# Minibinder mutations against a Methanolobus tail protein

The target is a tail protein from Methanolobus sp., possibly a single domain of it.

Target sequence: MAATSFFGDTLDVVYKIGAVLLTVGILKGVEIRAEWEHIELHGQETVFMEDVARRKVRVSVKAKFAKFHPNVFGKILGTETADTDIDGAAKVGYTRATITDSNVEPLFTLQGTLVGKNLETYIGKVTNVYWENAPFLAPEGEYPTPDLSGYGDKMYLEYKTV

Starting binder sequence: SKSEKEYEAMSLEELEKEYKRIQKEYFDIEREMFENGKSDENIREKERKRDKMDIMTPLILERN

Structure prediction before any mutation:
């Protein structure tokens, strides 16, 4: 298992809806760990190793503080409908979020400045992030949520070349 | 600058276009800060862009 780590003091949380990438939240004190396995690639007629490739890339995220715009919690909780009444009667000004089997997890992008182990800095992005601890553990949207954890599928890093 | 009332009066298409414009400015400031360091003016302008985006966010979420 190979791994590398980064720290993000403040990262934007981005959510795609319609034609827009909404900045719907902020994470602070973010530890990011990217890890992968090595797989050896062998020649057709020999056991001789020709190349080494990465597989099972996983990006784990742990934030000391999370704040989301309150209106995004419905997307995180489950399927939203305008009918917020338990018995199904329409209720003006309410939205129902339904948590059930087969809900598709909403996916987020995290982006901002990251610092690597050797203090090198990047503009970084972690894609397709979902949360291990449902962020309704980010109580009432404006209060700190300790220990928010999530996972993404890949990571992009940009740095100056000149 | 636009007020909450002005944003509420926009169509979804107009809101999305305005959001993209302001968000590009926001991230351009962030990249400038990354390359050239922070200044009080950068920080304040970035915050102002974020405040406008935060006004539009619930409107866009509700209409999608």
């Amino acid at each position: 298992m190979a791994a590398t780590s980064f720290f993000g003091d403040t990262l934007d949380v981005v959510y795609k809806i319609g034609a827009v990438l909404l900045t719907v939240g902020i994470l602070k004190g973010v530890e990011i760990r990217a890890e992968w396995e090595h797989i050896e690639l062998h020649g057709q007629e020999t056991v001789f190793m020709e190349d080494v490739a990465r597989r099972k890339v996983r990006v784990s995220v742990k934030a000391k503080f999370a704040k989301f715009h309150p209106n995004v919690f419905g997307k995180i909780l489950g399927t939203e409908t305008a009918d917020t009444d338990i018995d199904g009667a329409a209720k003006v000004g309410y939205t129902r979020a339904t948590i059930t089997d087969s809900n598709v997890e909403p996916l987020f992008t995290l982006q901002g400045t990251l610092v690597g182990k050797n203090l090198e800095t990047y503009i970084g992005k972690v894609t397709n992030v979902y949360w291990e601890n449902a962020p309704f553990l980010a109580p009432e949207g404006e209060y700190p949520t300790p220990d928010l954890s999530g996972y993404g599928d890949k990571m992009y890093l940009e740095y100056k070349t000149v | 600058s636009k007020s909450e009332k002005e944003y509420e009066a926009m169509s979804l298409e107009e809101l999305e276009k305005e959001y993209k414009r302001i968000q590009k400015e926001y991230f351009d400031i962030e990249r400038e800060m990354f390359e050239n360091g922070k200044s009080d003016e950068n920080i304040r302008e970035k915050e102002r862009k974020r405040d406008k985006m935060d006004i539009m966010t619930p409107l866009i979420l509700e209409r999608n």

All structures and binding effects described here are computational predictions, and none has been confirmed by experiment.

## 1. E16D/K20R

Relative to the reference (the best design so far, here the starting binder), E16D/K20R is predicted to bind worse and is not kept. In binder helix 2, Asp16 rests on target Val20 as Glu16 did. Lys20 also lay against that valine and hydrogen-bonded to the backbone of target Ala19, whereas Arg20 only grazes both. The bulkier arginine may fit this surface poorly, although the pair does not isolate its effect.

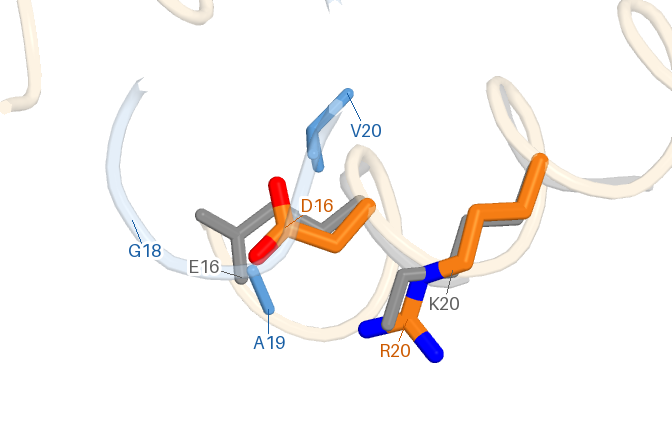
E16D/K20R beside target Gly18, Ala19 and Val20, with old side chains in gray, new ones in orange and target residues in blue. Throughout, dashed lines are the polar contacts of just the one model drawn; the discussion ignores those that don't recur across predictions.

## 2. E16D/K20I

Predicted affinity following E16D/K20I is about unchanged, so the reference stays. Binder Ile20 cannot make lysine's hydrogen bond, but it keeps a nonpolar contact with target Val20, as does Asp16. Since both mutants share E16D, the earlier decline more likely comes from arginine, and covering the valine may matter more than the hydrogen bond.

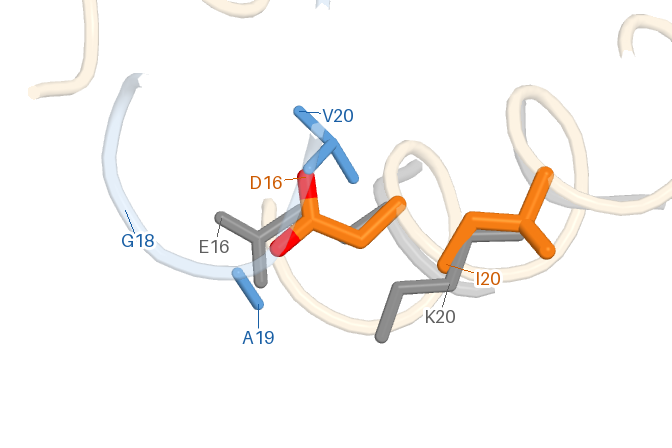
E16D/K20I near target Gly18, Ala19 and Val20.

## 3. F27L/F34T

In the model, F27L/F34T is favorable to binding, and this mutant becomes the reference. Both positions lie in binder helix 2. Leu27 largely gives up the contact Phe27 had with target Gln111. Phe34 covered target Thr113, Thr121, Tyr122 and Ile123; the smaller Thr34 leaves Tyr122, keeps the others and hydrogen-bonds to Thr113.

Binder Glu30 and Glu16 also gain hydrogen bonds to the backbones of target Thr113 and Ala19, respectively. Smaller side chains may let the helix settle against these partly polar strands, but neither mutation can be credited alone.

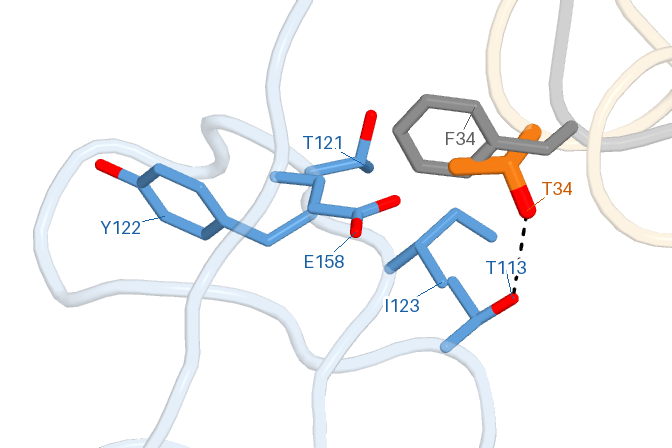
F34T with target Thr113, Thr121, Tyr122, Ile123 and Glu158.

## 4. E30D/L61Y

Computed binding under E30D/L61Y is severely impaired, and the mutant is dropped. The shorter Asp30 loses the hydrogen bonds binder Glu30 made to target Thr113. In binder helix 3, Leu61 sat among target Leu22, Asn71, Lys75 and Ile76, and Tyr61 keeps these neighbors while adding Ile17. A large ring with a hydroxyl may suit this mostly nonpolar site poorly, though either mutation could be responsible.

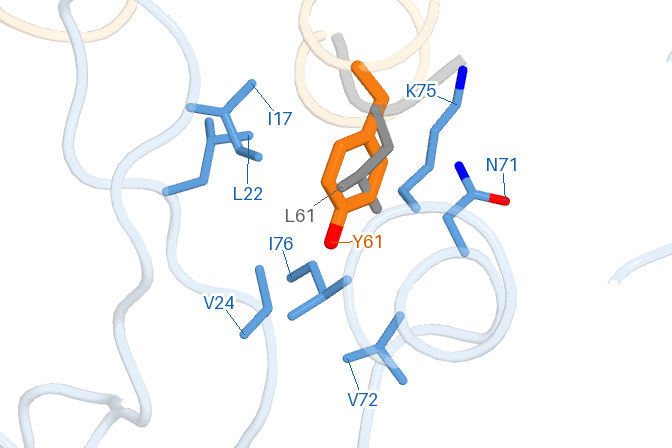
L61Y amid target Ile17, Leu22, Val24, Asn71, Val72, Lys75 and Ile76.

## 5. P58A/I60M

The P58A/I60M mutant looks like a far worse binder in the prediction and is set aside. In the reference, binder Pro58 lies against target His69 and binder Ile60 against target Leu22. The mutant cannot be placed reliably on the target, so its contacts are unknown. Proline may shape helix 3, or branched isoleucine may fit better than flexible methionine; the pair cannot separate these possibilities.

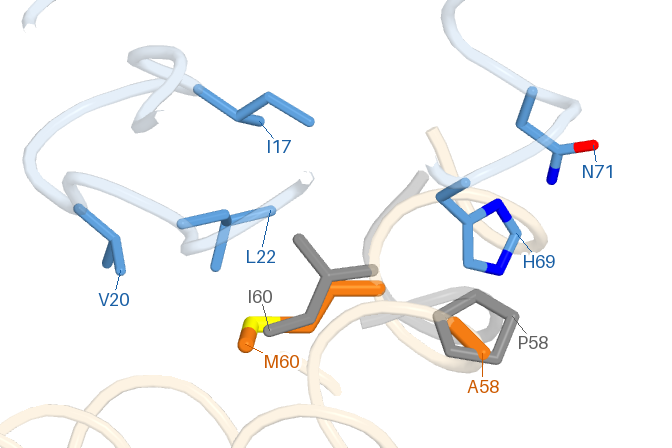
P58A/I60M near target Ile17, Val20, Leu22, His69 and Asn71.

## 6. E30D/R50K

Compared with the reference, E30D/R50K is expected to bind worse and is not adopted. Binder Asp30 again falls short of hydrogen bonding to target Thr113. In helix 3, Arg50 formed a salt bridge with target Asp12, which Lys50 hardly reaches despite having the same charge. Both replacements shorten a side chain, suggesting that reach matters at one or both positions.

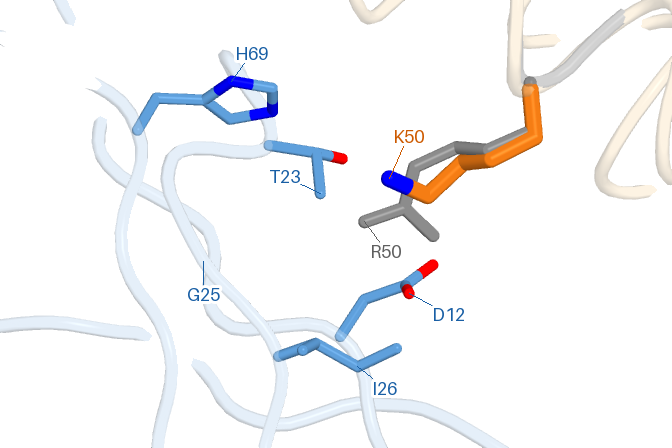
R50K with target Asp12, Thr23, Gly25, Ile26 and His69.

## 7. Q23F

Modelled affinity following Q23F is lower, and glutamine is retained. Gln23, in binder helix 2, hydrogen-bonds to the backbone of target Leu21. Phe23 instead lies against target Leu21 and Thr23. The ring adds surface contact but cannot satisfy an exposed backbone group, which plausibly explains the decline.

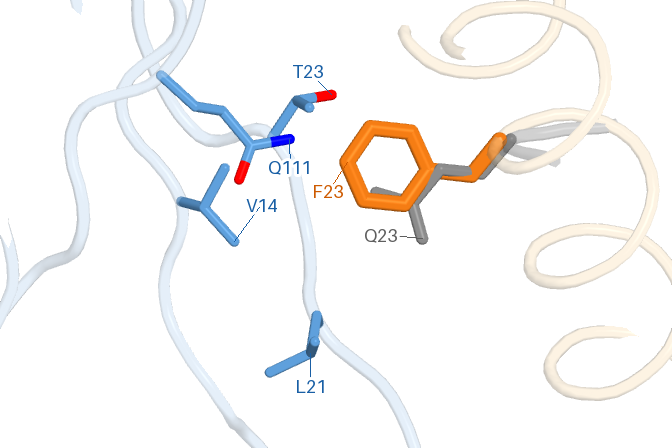
Q23F beside target Val14, Leu21, Thr23 and Gln111.

## 8. L61E

The prediction makes L61E strongly unfavorable to binding, and it is discarded. Binder Leu61 nestles against target Leu22, Asn71, Lys75 and Ile76, whereas the mutant has no dependable bound arrangement. Burying a carboxylate among nonpolar side chains is probably costly even with a lysine nearby. This single mutation shows that the position is sensitive in its own right.

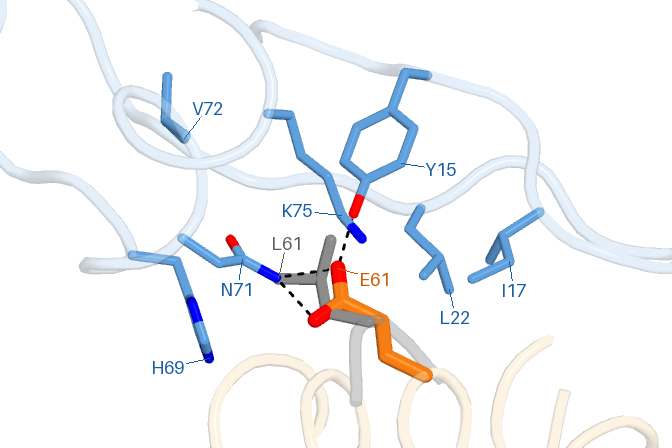
L61E with target Tyr15, Ile17, Leu22, His69, Asn71, Val72 and Lys75.

## 9. E16R/L27N

Predicted binding under E16R/L27N is impaired, so the reference stands. Binder Arg16 still touches target Val20 but loses the packing and backbone hydrogen bond that Glu16 had with target Ala19. Asn27, like Leu27, only brushes target Gln111. The visible loss is thus at position 16, although a cost from asparagine, which is a poor helix former, cannot be excluded.

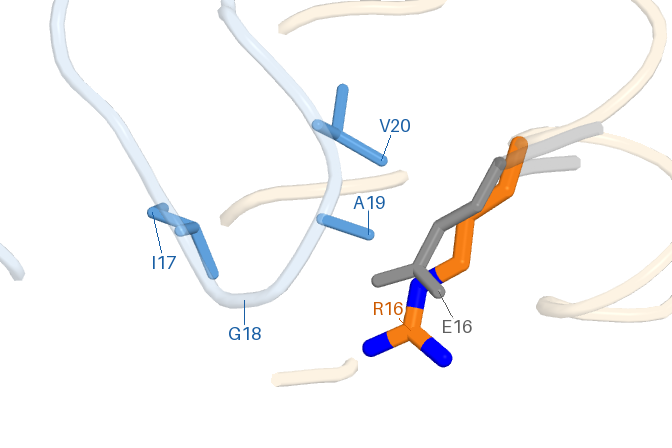
E16R near target Ile17, Gly18, Ala19 and Val20.

## 10. E35Y

The E35Y mutant is modelled as a better binder than the reference and replaces it. Glu35, in binder helix 2, had no lasting contact with the target. Tyr35 lies against target Ile123, Tyr159 and Lys160 and hydrogen-bonds to target Glu158, including its backbone. Binder Glu30 and Arg31 also gain packing against target Ile123 and Glu158, respectively. Tyrosine seems suited to this mixed patch, offering a ring for the nonpolar surface and a hydroxyl for the polar groups.

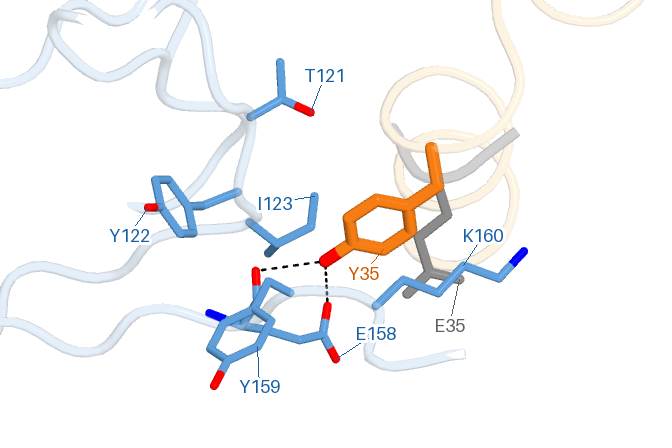
E35Y with target Thr121, Tyr122, Ile123, Glu158, Tyr159 and Lys160.

## 11. Q23F with Tyr35 present

Against the updated reference, Q23F is predicted to bind far worse and is again rejected. The hydrogen bond to the target Leu21 backbone disappears, and this time the ring only skims the surrounding residues. Binder Glu16 also loses its hold on target Ala19. Declines in both backgrounds suggest that position 23 needs glutamine's polar group, its slimmer shape or both.

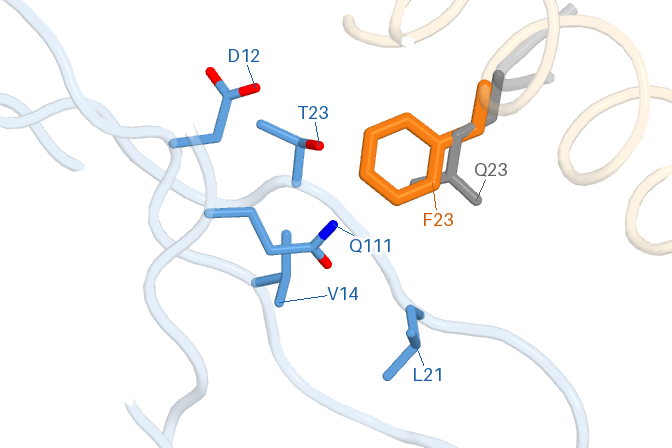
Q23F near target Asp12, Val14, Leu21, Thr23 and Gln111.

## 12. I29T

Computed affinity following I29T is essentially unchanged, and the mutation is not carried forward. Neither isoleucine nor threonine at this position in binder helix 2 touches the target consistently, which probably explains the tolerance. A new contact between binder Leu61 and target Ile76 brings no evident benefit.

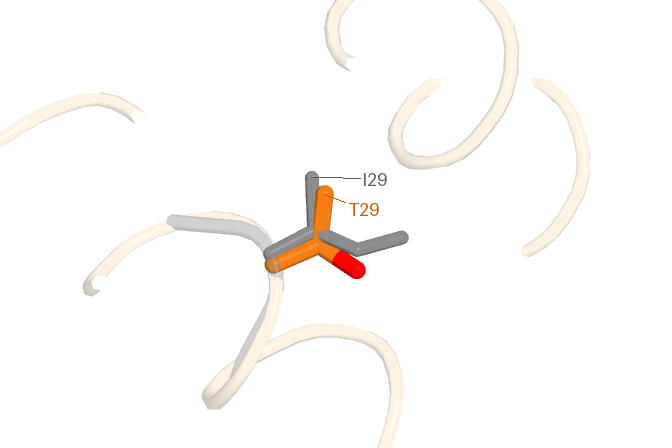
I29T, with no target residue close enough to be drawn.

## 13. Y26F

In the model, Y26F seems inconsequential for binding, and the reference is kept. Tyr26, in binder helix 2, touches and hydrogen-bonds to target Asp12, while Phe26 lacks the hydroxyl and makes only marginal contact. That bond apparently adds little, perhaps because water can readily take its place.

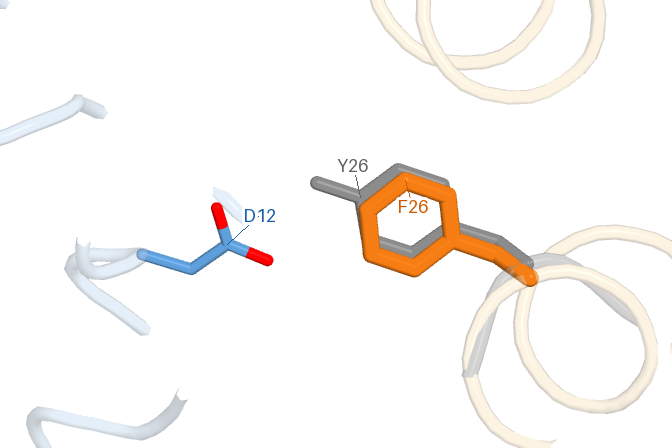
Y26F beside target Asp12.

## 14. E30R

Predicted binding under E30R is roughly preserved, and Glu30 stays. The binder's glutamate hydrogen-bonds to target Thr113 and touches Ile123, but sits near the like charge of target Asp12. Arg30 trades these contacts for a salt bridge with Asp12 and a hydrogen bond to the target Thr10 backbone. Gains and losses may cancel: both long side chains find polar partners, which the shorter aspartate did not.

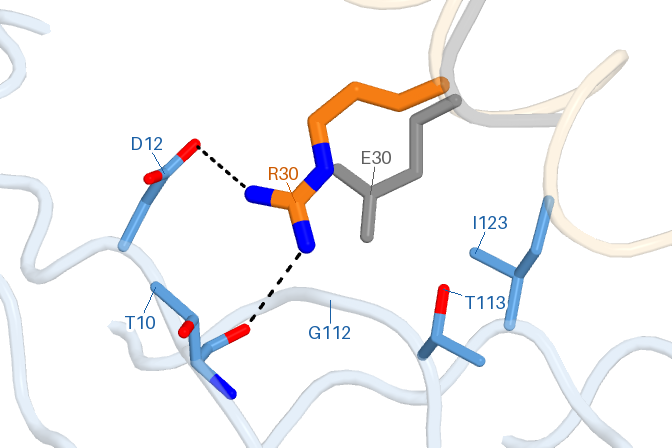
E30R with target Thr10, Asp12, Gly112, Thr113 and Ile123.

## 15. L59I

The L59I mutant looks neither better nor worse in predicted binding and is not retained. Although its neighbors in binder helix 3 touch the target, position 59 makes no sustained contact with either side chain. Exchanging similar nonpolar residues there appears to matter little.

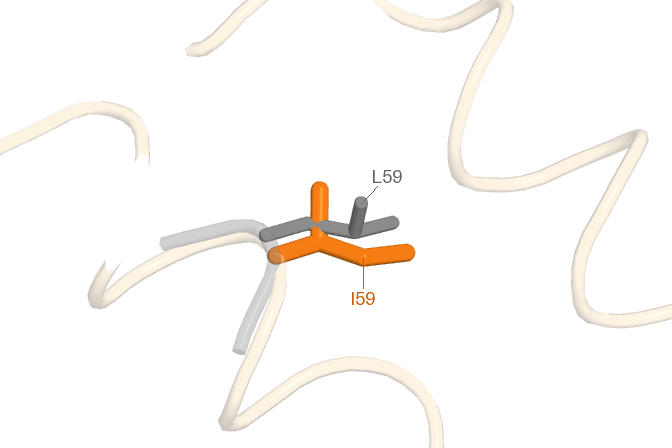
L59I, with no target residue near enough to show.

## 16. E30R/M33I

Relative to the reference, E30R/M33I is expected to bind about the same and is not adopted. Binder Arg30 repeats its switch from target Thr113 to Asp12 and Thr10. Position 33 in helix 2 stays clear of the target as either methionine or isoleucine. Since E30R alone is also neutral, M33I appears to contribute little.

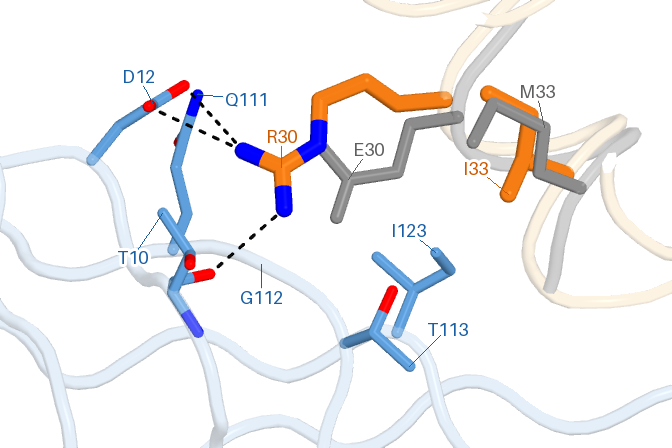
E30R/M33I near target Thr10, Asp12, Gln111, Gly112, Thr113 and Ile123.

## 17. Y19W

Modelled affinity following Y19W is much lower, and tyrosine is kept. Tyr19, in binder helix 2, lies across target Val20 and Leu22 and hydrogen-bonds to the target Thr23 backbone. Trp19 touches Leu22 and Thr23 but loses both that bond and the Val20 contact, while binder Lys20 lets go of target Ala19. The larger ring probably cannot reproduce tyrosine's fit and disturbs its neighbor.

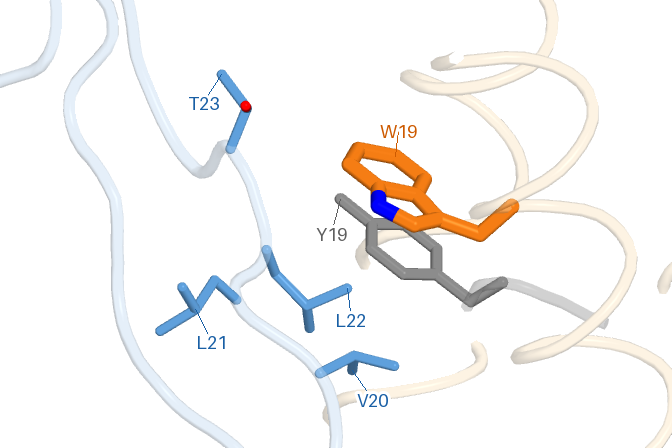
Y19W with target Val20, Leu21, Leu22 and Thr23.

## Final design and target preferences

The best design carries F27L/F34T/E35Y. It is predicted to bind far better than the starting binder, and its interface is modelled with confidence.

Final binder sequence: SKSEKEYEAMSLEELEKEYKRIQKEYLDIEREMTYNGKSDENIREKERKRDKMDIMTPLILERN

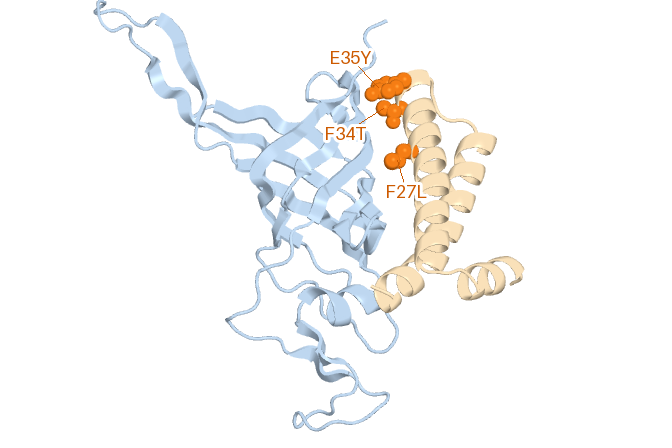
The final complex, with the target in pale blue, the binder in pale orange and side chains that differ from the start as orange spheres.

The predictions favor a binder that covers the target's nonpolar surface around Val20 and Leu22 while hydrogen-bonding to the adjacent backbone. Binder Tyr19 and Gln23 are central to this, supported by Glu16 and Lys20. Helix 3 contributes a compact nonpolar side chain, Leu61, with Pro58 and Ile60 best left together as they are.

Near target Thr113, Ile123 and Glu158, the predictions favor the small, polar Thr34 (tested only with Leu27) and the ring and hydroxyl of Tyr35, beside binder Arg31 and its salt bridge to Glu158. Long charged side chains appear to suit binder position 30, as glutamate or arginine, and position 50, where arginine reaches target Asp12. Binder positions 26, 29, 33 and 59 tolerate the substitutions tried.

The clearest changes to avoid, on predicted binding, are tryptophan at binder position 19, phenylalanine at 23 and glutamate at 61. Arginine at 16 or 20, asparagine at 27, aspartate at 30, lysine at 50 and tyrosine at 61 are also suspect, though each is tested only alongside another mutation.